# A nanobody against a rhodanese-like domain, change by change

The nanobody covered a patch of loops and helices on a rhodanese-like domain-containing protein from Clostridiaceae. On one side, a loop displayed a leucine and a phenylalanine. On the other, a helix offered a glutamine and an isoleucine among acidic side chains.

Target sequence: MYKDIDITESIKLIDENKDLIILDVRTEEEYKEDGYIKNAKLIPLGRLLFSIDELDGYEDSPILVYCRRGSRSMQACEILEDNGFTELYNMMGGFSKLVNEGPKELWNK

Starting nanobody: EVQLVESGGGLVQTGGSLRLSCTASGSLSGLSNMGWYRQVPGTQYELVAGIIRSGRALYEDSVKGRFTISRDNAKNTLYLQMNSLKPEDTGMYYCAGLSRTTGKTSWGQGTQVTVSS

Predicted complex (target, then binder):
């Protein structure tokens, strides 16, 4: 149900999809200290497990999910899929790969 | 309202094992997502392991391969089998569950796990 996509595909999705929800499932500390993708909504994985209602209304919206390297975001996609979310993308390589290989204008520090 | 009670914590040496239990006052089948969280005092709760409505298990990277979450609805109990314990696993462990019918989260009171060198 969810799709694993690489950094190139992720950048294209961000560029082409104005309604894209970008979901950061890292810790608050990672968000504050390491930077984040512009316009990302932060819901740490542990909070997401019991706070699906923070995404009420977005069940059919495209959602790109990322963490530091892709493992937590894969688990977030599984939680969301199980709760009826229909268009989910897991960013393989995560924020670390985006910082090293992607355009600098997509993220803040 | 479902009440959750943890047990099975204690003091154990590095490399040892513990099995945590979380028993529900009502039917465990009335809970959808469940999880084990841990906290070192003064820090935020950290998800250790979860089990979602479909039965799929989720793990924090640092425990993957060492810990196993499981759910026994007949005994109204959620388990966390913890193997190859490390001092870094020391903390207060909490069980939590999301009610299917009310959408409310229930939390236990916690059980202490202490791993010595």
């Amino acid at each position: 149900m969810y799709k694993d996509i690489d950094i190139t595909e992720s950048i294209k999705l961000i560029d082409e999809n104005k309604d894209l929800i970008i979901l950061d499932v890292r810790t608050e500390e990672e968000y504050k200290e390491d930077g984040y993708i512009k316009n990302a909504k932060l819901i740490p994985l542990g909070r997401l497990l019991f706070s699906i209602d923070e995404l009420d209304g977005y069940e059919d919206s495209p959602i790109l999910v990322y963490c530091r390297r892709g493992s937590r975001s894969m688990q977030a996609c599984e939680i969301l899929e199980d709760n009826g979310f229909t268009e989910l993308y897991n960013m393989m390589g995560g924020f670390s790969k985006l910082v090293n290989e992607g355009p600098k204008e997509l993220w803040n520090k | 309202e479902v009440q959750l009670v943890e047990s099975g914590g204690g003091l154990v040496q590095t490399g040892g094992s513990l099995r945590l239990s979380c028993t529900a006052s009502g039917s465990l089948s009335g809970l959808s997502n469940m999880g084990w969280y841990r906290q070192v005092p003064g820090t935020q709760y950290e998800l250790v392991a979860g089990i979602i409505r479909s039965g799929r298990a989720l793990y924090e990277d640092s425990v993957k391969g060492r810990f196993t979450i499981s759910r026994d609805n007949a005994k109204n109990t959620l388990y966390l089998q913890m193997n190859s314990l490390k001092p870094e696993d020391t903390g207060m462990y909490y069980c939590a569950g999301l009610s299917r019918t009310t959408g409310k989260t229930s939390w236990g009171q916690g059980t202490q796990v202490t791993v010595s060198s």

Residues are numbered sequentially along each chain, not by an antibody scheme. At the start, the binder's CDR2 lay along target Q75, E78, I79 and D82, while residues from CDR1, CDR3 and the framework gathered around target F50. All structures and effects on binding here are computed estimates, presumably reasonable but never measured. Each trial was made from the best design so far, the incumbent, and compared with it.

## 1. I52L+A96Q

Binder I52 in CDR2 rested against target D82, and binder A96 in CDR3 against target F50. The variant was a poorer predicted binder and could not be placed reliably. Glutamine may have been too long and polar beside the phenyl ring, though leucine's different branching could also have mattered.

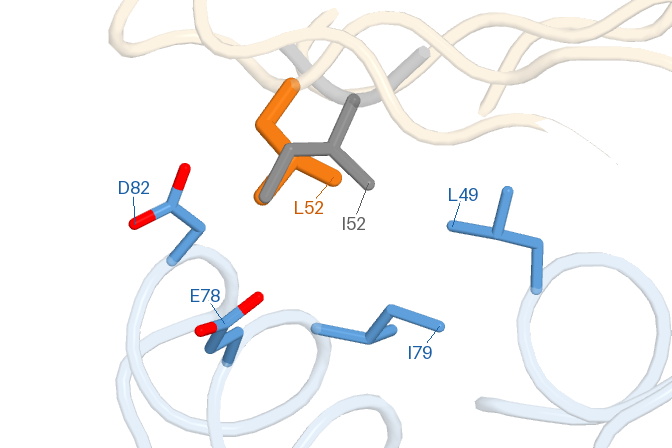
I52L is shown near target L49, E78, I79 and D82, with the old side chain gray, the new one orange and the target's residues blue. Each close-up shows one of several predicted models, with close polar atoms joined by dashes; a bond that most other predictions lack is treated as absent in the text.

## 2. S54K+Y59N

In CDR2, S54 grazed target D82, and the backbone of Y59 hydrogen-bonded to target Q75. Computed binding went down, and no dependable pose emerged. A lysine near an acid does not guarantee a salt bridge, and removing the tyrosine may have unsettled the backbone that met Q75.

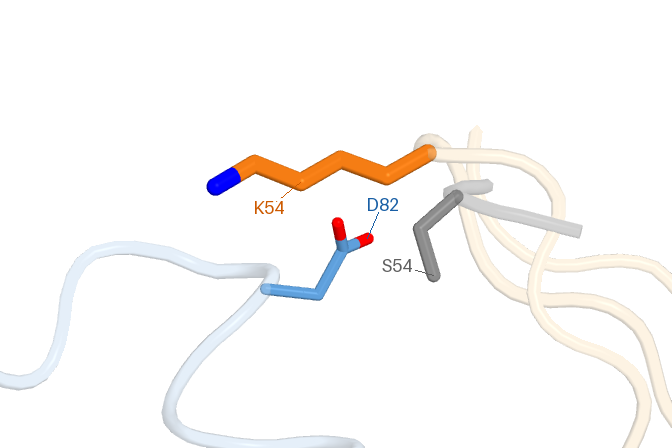
S54K is shown beside target D82.

## 3. I52F+R53Y

Both binder residues met target D82: I52 leaned on it, while R53 formed a salt bridge with it and hydrogen-bonded to its backbone. The modelled interface deteriorated, leaving the new contacts uncertain. Adjacent aromatic rings may have crowded this part of CDR2.

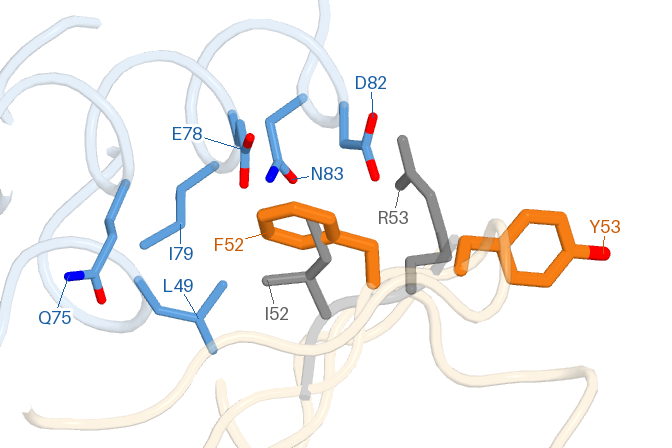
I52F+R53Y is shown with target residues including E78, I79, D82 and N83.

## 4. L58E+Y59W

Binder L58 lay across target Q75 and I79, next to the backbone hydrogen bond from binder Y59 to Q75. This variant was expected to be a weaker binder. Its placement was unresolved, but glutamate would plausibly be unwelcome against an isoleucine on an already acidic helix.

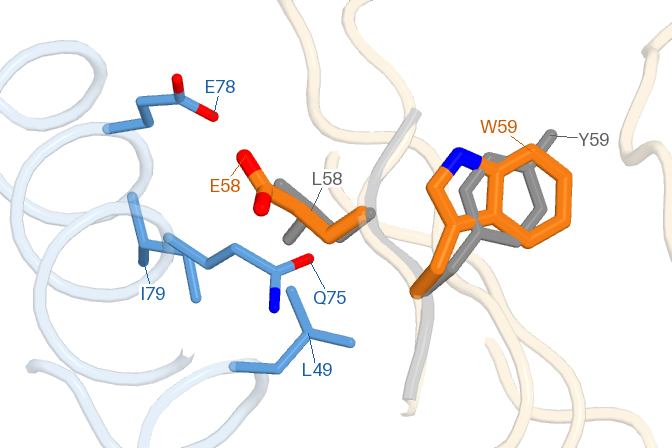
L58E+Y59W is laid onto the earlier design's pose, near target L49, Q75, E78 and I79.

## 5. G35R+G50I

Binder G35 in CDR1 only brushed target F50, and binder G50 in CDR2 did the same with target L49. The modelled interaction got weaker, with no trustworthy arrangement of the complex. Having no side chains, these glycines probably left room for the target's loop.

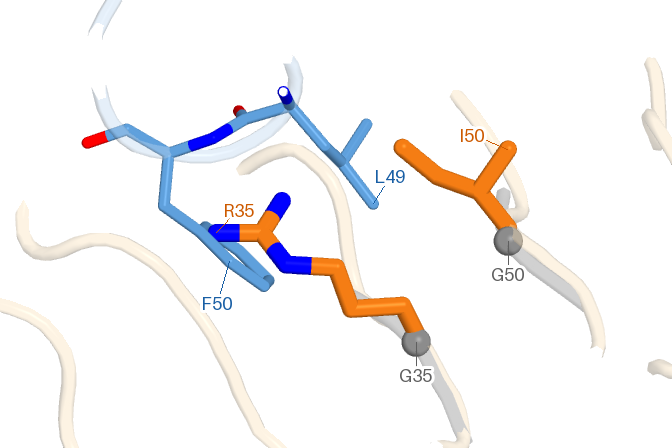
G35R+G50I is laid onto the earlier design's pose, beside target L49 and F50.

## 6. N33I+S54Y

Binder N33 in CDR1 hydrogen-bonded to the backbone of target L49 and touched both L49 and F50. Binder S54 sat at the edge of target D82. The result was a poorer predicted binder whose contacts could not be assigned. Isoleucine has no side-chain amide to make that hydrogen bond, which is one possible cause.

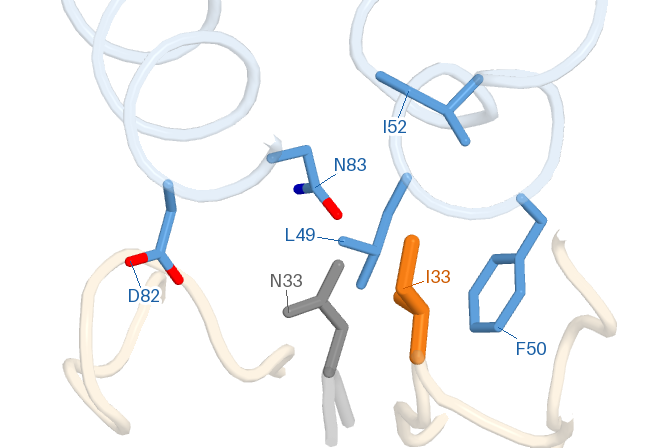
N33I is shown among target L49, F50, I52, D82 and N83.

## 7. L58V+Y59Q+G97E+L98V

In CDR2, L58 covered target Q75 and I79, and Y59 bonded to Q75 through its backbone. In CDR3, L98 pressed on target F50, which G97 just reached. Computed binding fell, and the pose became uncertain. The shorter valines may have loosened both packing sites, while glutamate brought charge near a hydrophobic ring.

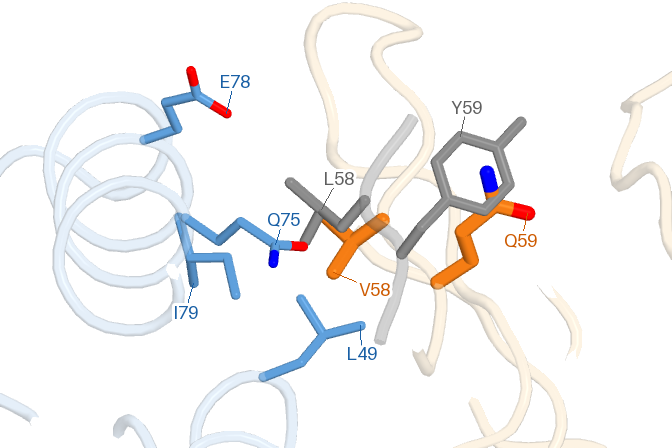
L58V+Y59Q is shown with target L49, Q75, E78 and I79.

## 8. M34V+R56N

Binder M34 made glancing contact with target L49 and F50, while binder R56 lay against target E78 in a salt bridge. The modelled interaction weakened, and no reliable complex was found. Asparagine is short and neutral, so losing the charge pair is a likely contributor, although M34V was not tested separately.

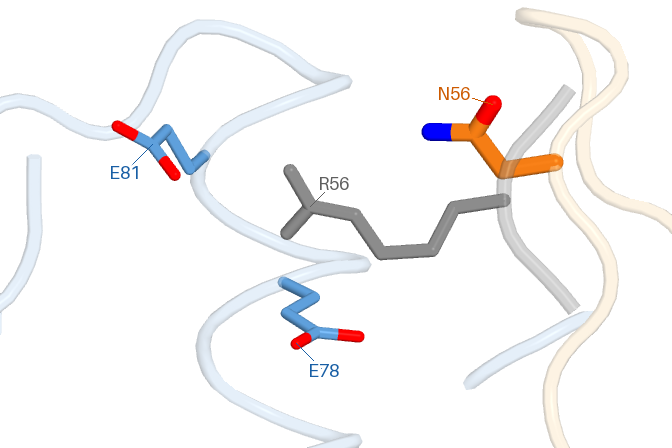
R56N is shown near target E78 and E81.

## 9. N33F+L58S+Y59L

Binder N33 held the backbone of target L49 and touched L49 and F50. Binder L58 met target Q75 and I79, and binder Y59 made its backbone bond to Q75. The modelled interface deteriorated, with no settled pose to inspect. Trading away both an amide and a hydrophobic side chain may have undermined the loop and helix contacts together.

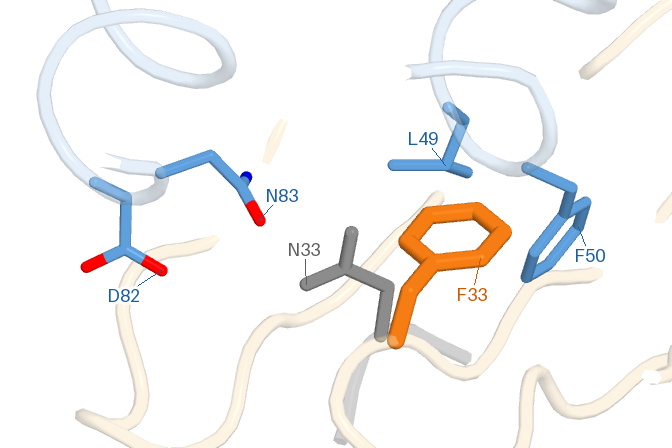
N33F is laid onto the earlier design's pose, near target L49, F50, D82 and N83.

## 10. L28M+T105V

L28 in CDR1 had no lasting contact with the target, whereas T105 in CDR3 sat against target F50. Computed binding went up, and this variant became the incumbent.

M28 stayed out of contact and V105 still met F50, while a hydrogen bond from binder Q44 to target E28 disappeared. Valine has nearly the shape of threonine, with a methyl replacing the hydroxyl, so it probably suited the ring better. An indirect effect of L28M remains possible.

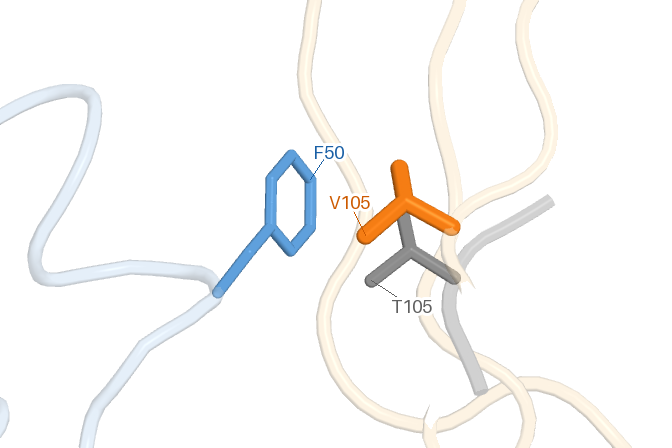
T105V is shown beside target F50.

## 11. R53N+L58I

In the incumbent, binder R53 hydrogen-bonded to the backbone of target D82, and binder L58 lay on target Q75 and I79. The pair of changes gave a better predicted binder and was carried forward.

I58 kept the same partners, but N53 only grazed D82. The contacts do not explain the gain, though isoleucine may have fitted the helix more closely.

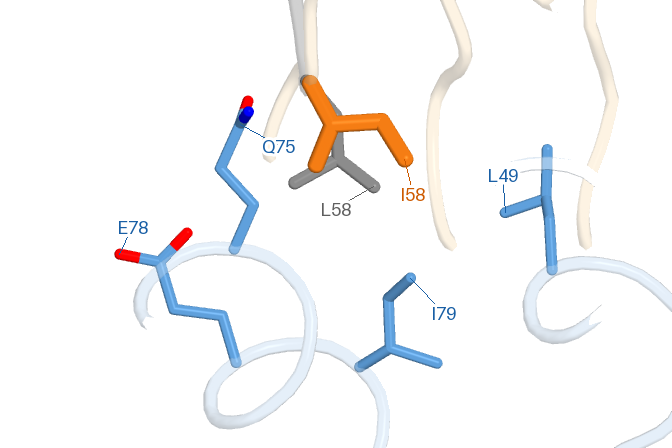
L58I is shown with target L49, Q75, E78 and I79.

## 12. S32G+A57G+G103R

Neither S32 in CDR1 nor G103 in CDR3 consistently touched the target, and A57 in CDR2 skimmed target Q75. The modelled interface improved, making this the new incumbent.

G32 remained out of contact, G57 still skimmed Q75, and R103 just reached target D53 and D56. Elsewhere, binder N53 gained side-chain and backbone hydrogen bonds to target D82, and the backbone of binder S54 bonded to it too. The glycines may have let CDR2 settle, and arginine may have complemented the nearby acids, but these effects were not separated.

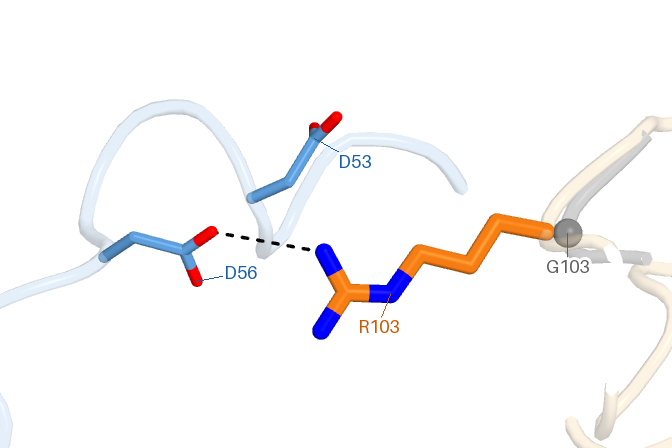
G103R is shown near target D53 and D56.

## 13. N33Y+I58Y+A96I+G97W

Binder N33 bonded to the backbone of target L49 and touched L49 and F50, while binder I58 covered target Q75 and I79. In CDR3, A96 rested on target F50 and G97 brushed it. Computed binding dropped sharply, and the nanobody could no longer be positioned with confidence. So much added bulk around F50 probably left the ring too little room.

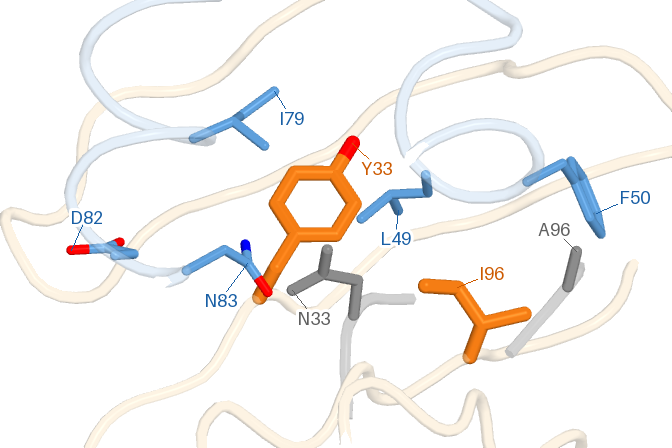
N33Y+A96I is shown among target L49, F50, I79, D82 and N83.

## 14. G35P+I52V+Y59E

Binder G35 lightly touched target L49 and F50, binder I52 leaned on target I79 and D82, and the backbone of binder Y59 bonded to target Q75. The variant was expected to be a much weaker binder, and its pose was unresolved. Proline may have distorted the strand, valine offered less packing surface, and glutamate added negative charge near an acidic helix.

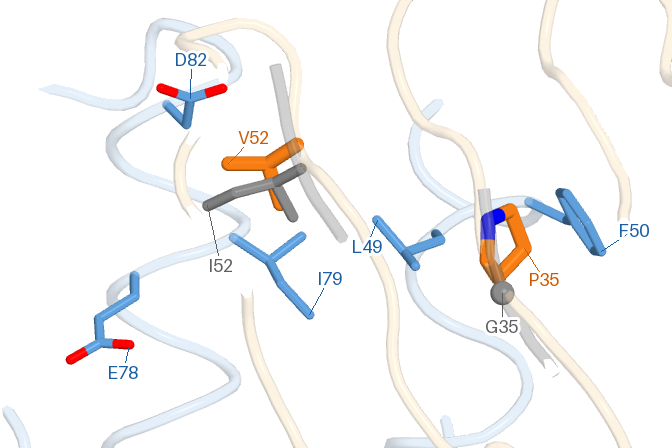
G35P+I52V is shown with target L49, F50, E78, I79 and D82.

## 15. L31F+R56K

L31 in CDR1 made no persistent target contact, and R56 in CDR2 lay against target E78 in a salt bridge. Computed binding was essentially unchanged, so the incumbent stayed.

F31 also remained out of contact, and K56 preserved both the packing and the salt bridge. Either long, positive side chain apparently served here.

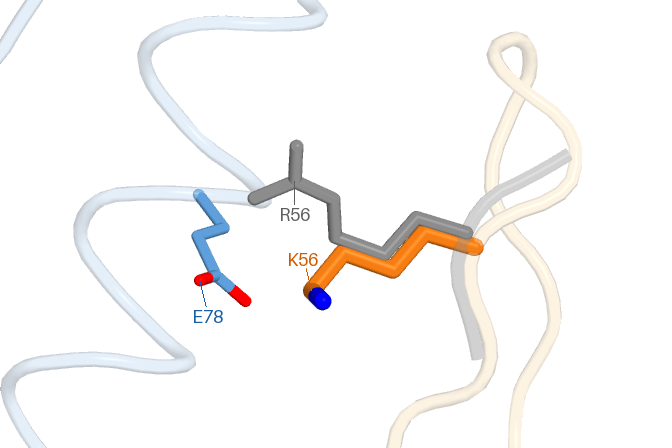
R56K is shown beside target E78.

## 16. L31F+R56K+I58F+S99H

The previous pair returned alongside changes to binder I58, which lay on target Q75 and I79, and S99 in CDR3, which had no regular partner. The modelled interaction got stronger, and all four changes entered the incumbent.

F58 covered Q75 and I79, K56 kept the salt bridge to target E78, and F31 and H99 stayed out of contact. Binder N33 gained a hydrogen bond to target N83, binder N53 settled against target D82, and binder L98 reached target I52. In exchange, N33 left target F50, and framework Y37 and L47 lost their contacts with target G46.

Since L31F+R56K alone had been neutral, the gain probably involved I58F, S99H or both. The broad phenyl ring against the helix is the more direct explanation.

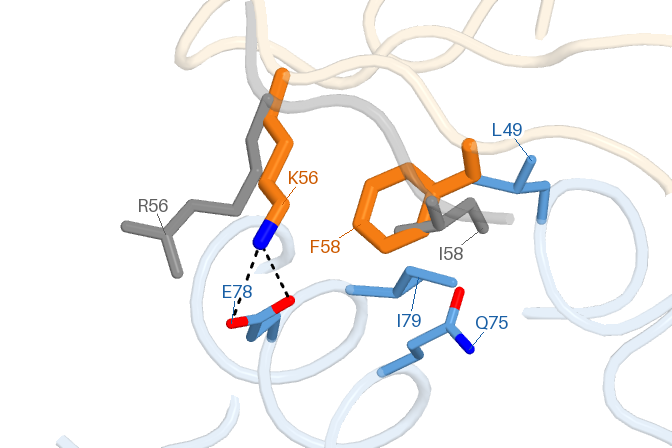
R56K+I58F is shown with target L49, Q75, E78 and I79.

## 17. I52L+S54N+F58M+V105L

Binder I52 rested on target D82, to which the backbone of binder S54 hydrogen-bonded. Binder F58 covered target Q75 and I79, and binder V105 met target F50. This was a far poorer predicted binder.

Every replacement kept the old partners, L52 also reached I79, and N54 added packing on D82. Only the contact between binder A96 and target F50 was lost. The larger L105 may have nudged that ring away, but the contacts hardly account for so large a decline.

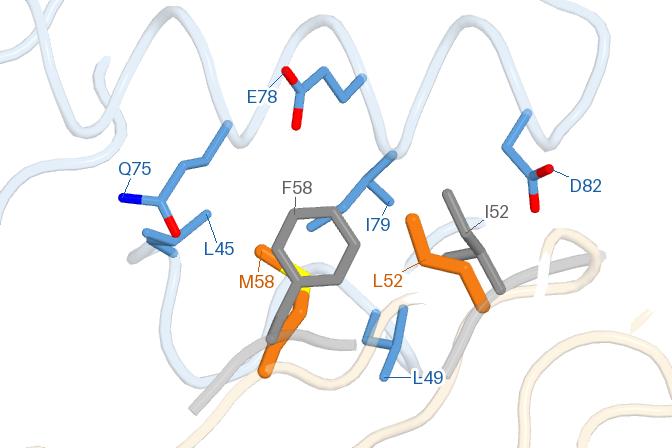
I52L+F58M is shown with target residues including Q75, E78, I79 and D82.

## 18. G35S+G50D

Binder G35 lay just within reach of target F50, as binder G50 did of target L49. The modelled interface deteriorated severely.

S35 grazed L49, and D50 grazed target L49, Q75 and I79. The framework contacts with target G46 returned, and binder K56 lay against target E78. However, binder N33 lost its bond to the L49 backbone, and binder N53 lost packing and a hydrogen bond with target D82. Added volume and a carboxylate near hydrophobic residues probably shifted the nanobody off these anchors.

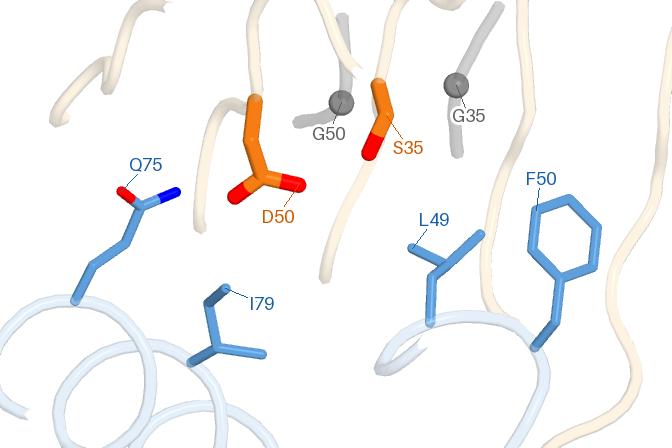
G35S+G50D is shown with target L49, F50, Q75 and I79.

## The final design

The best design came from trial 16 and carried L28M+L31F+S32G+R53N+R56K+A57G+L58F+S99H+G103R+T105V. It was a far better predicted binder than the start, with a confidently modelled interface.

Final sequence: EVQLVESGGGLVQTGGSLRLSCTASGSMSGFGNMGWYRQVPGTQYELVAGIINSGKGFYEDSVKGRFTISRDNAKNTLYLQMNSLKPEDTGMYYCAGLHRTTRKVSWGQGTQVTVSS

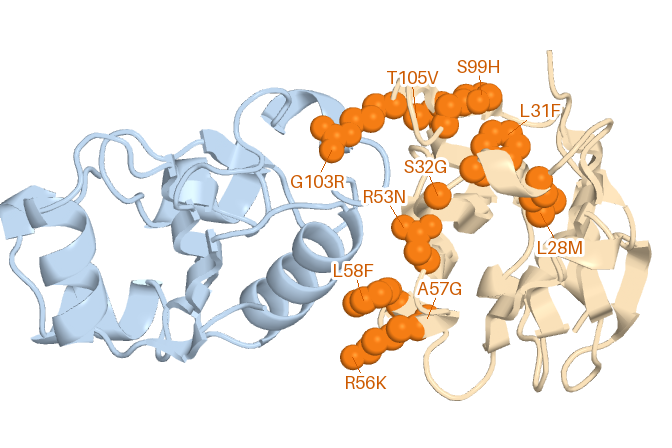
The whole final complex is shown with the target pale blue, the binder pale orange and the side chains that differ from the start as orange spheres.

## What this target wants from a binder

Around target F50, the predictions favored a close-fitting, largely nonpolar surface made of binder Y37, A96, L98 and V105. Beside it, the small amide of binder N33 linked the backbone of target L49 to target N83.

Along the helix, they favored isoleucine at binder position 52, with binder N53 and the S54 backbone hydrogen-bonding to target D82. Position 56 suited lysine or arginine opposite target E78. Position 58 suited a substantial hydrophobic side chain, isoleucine or phenylalanine, over target Q75 and I79. In the final model, binder R103 also formed salt bridges with target D56 and E59, lay against target I52 and D53, and bonded to the backbone of target N83.

The predictions disfavored variants that replaced binder G35 or G50, enlarged A96 or G97, substituted N33, I52, S54 or Y59, or brought new acidic residues to this acidic surface. Because changes always came in groups, each of these preferences is an inference from combinations.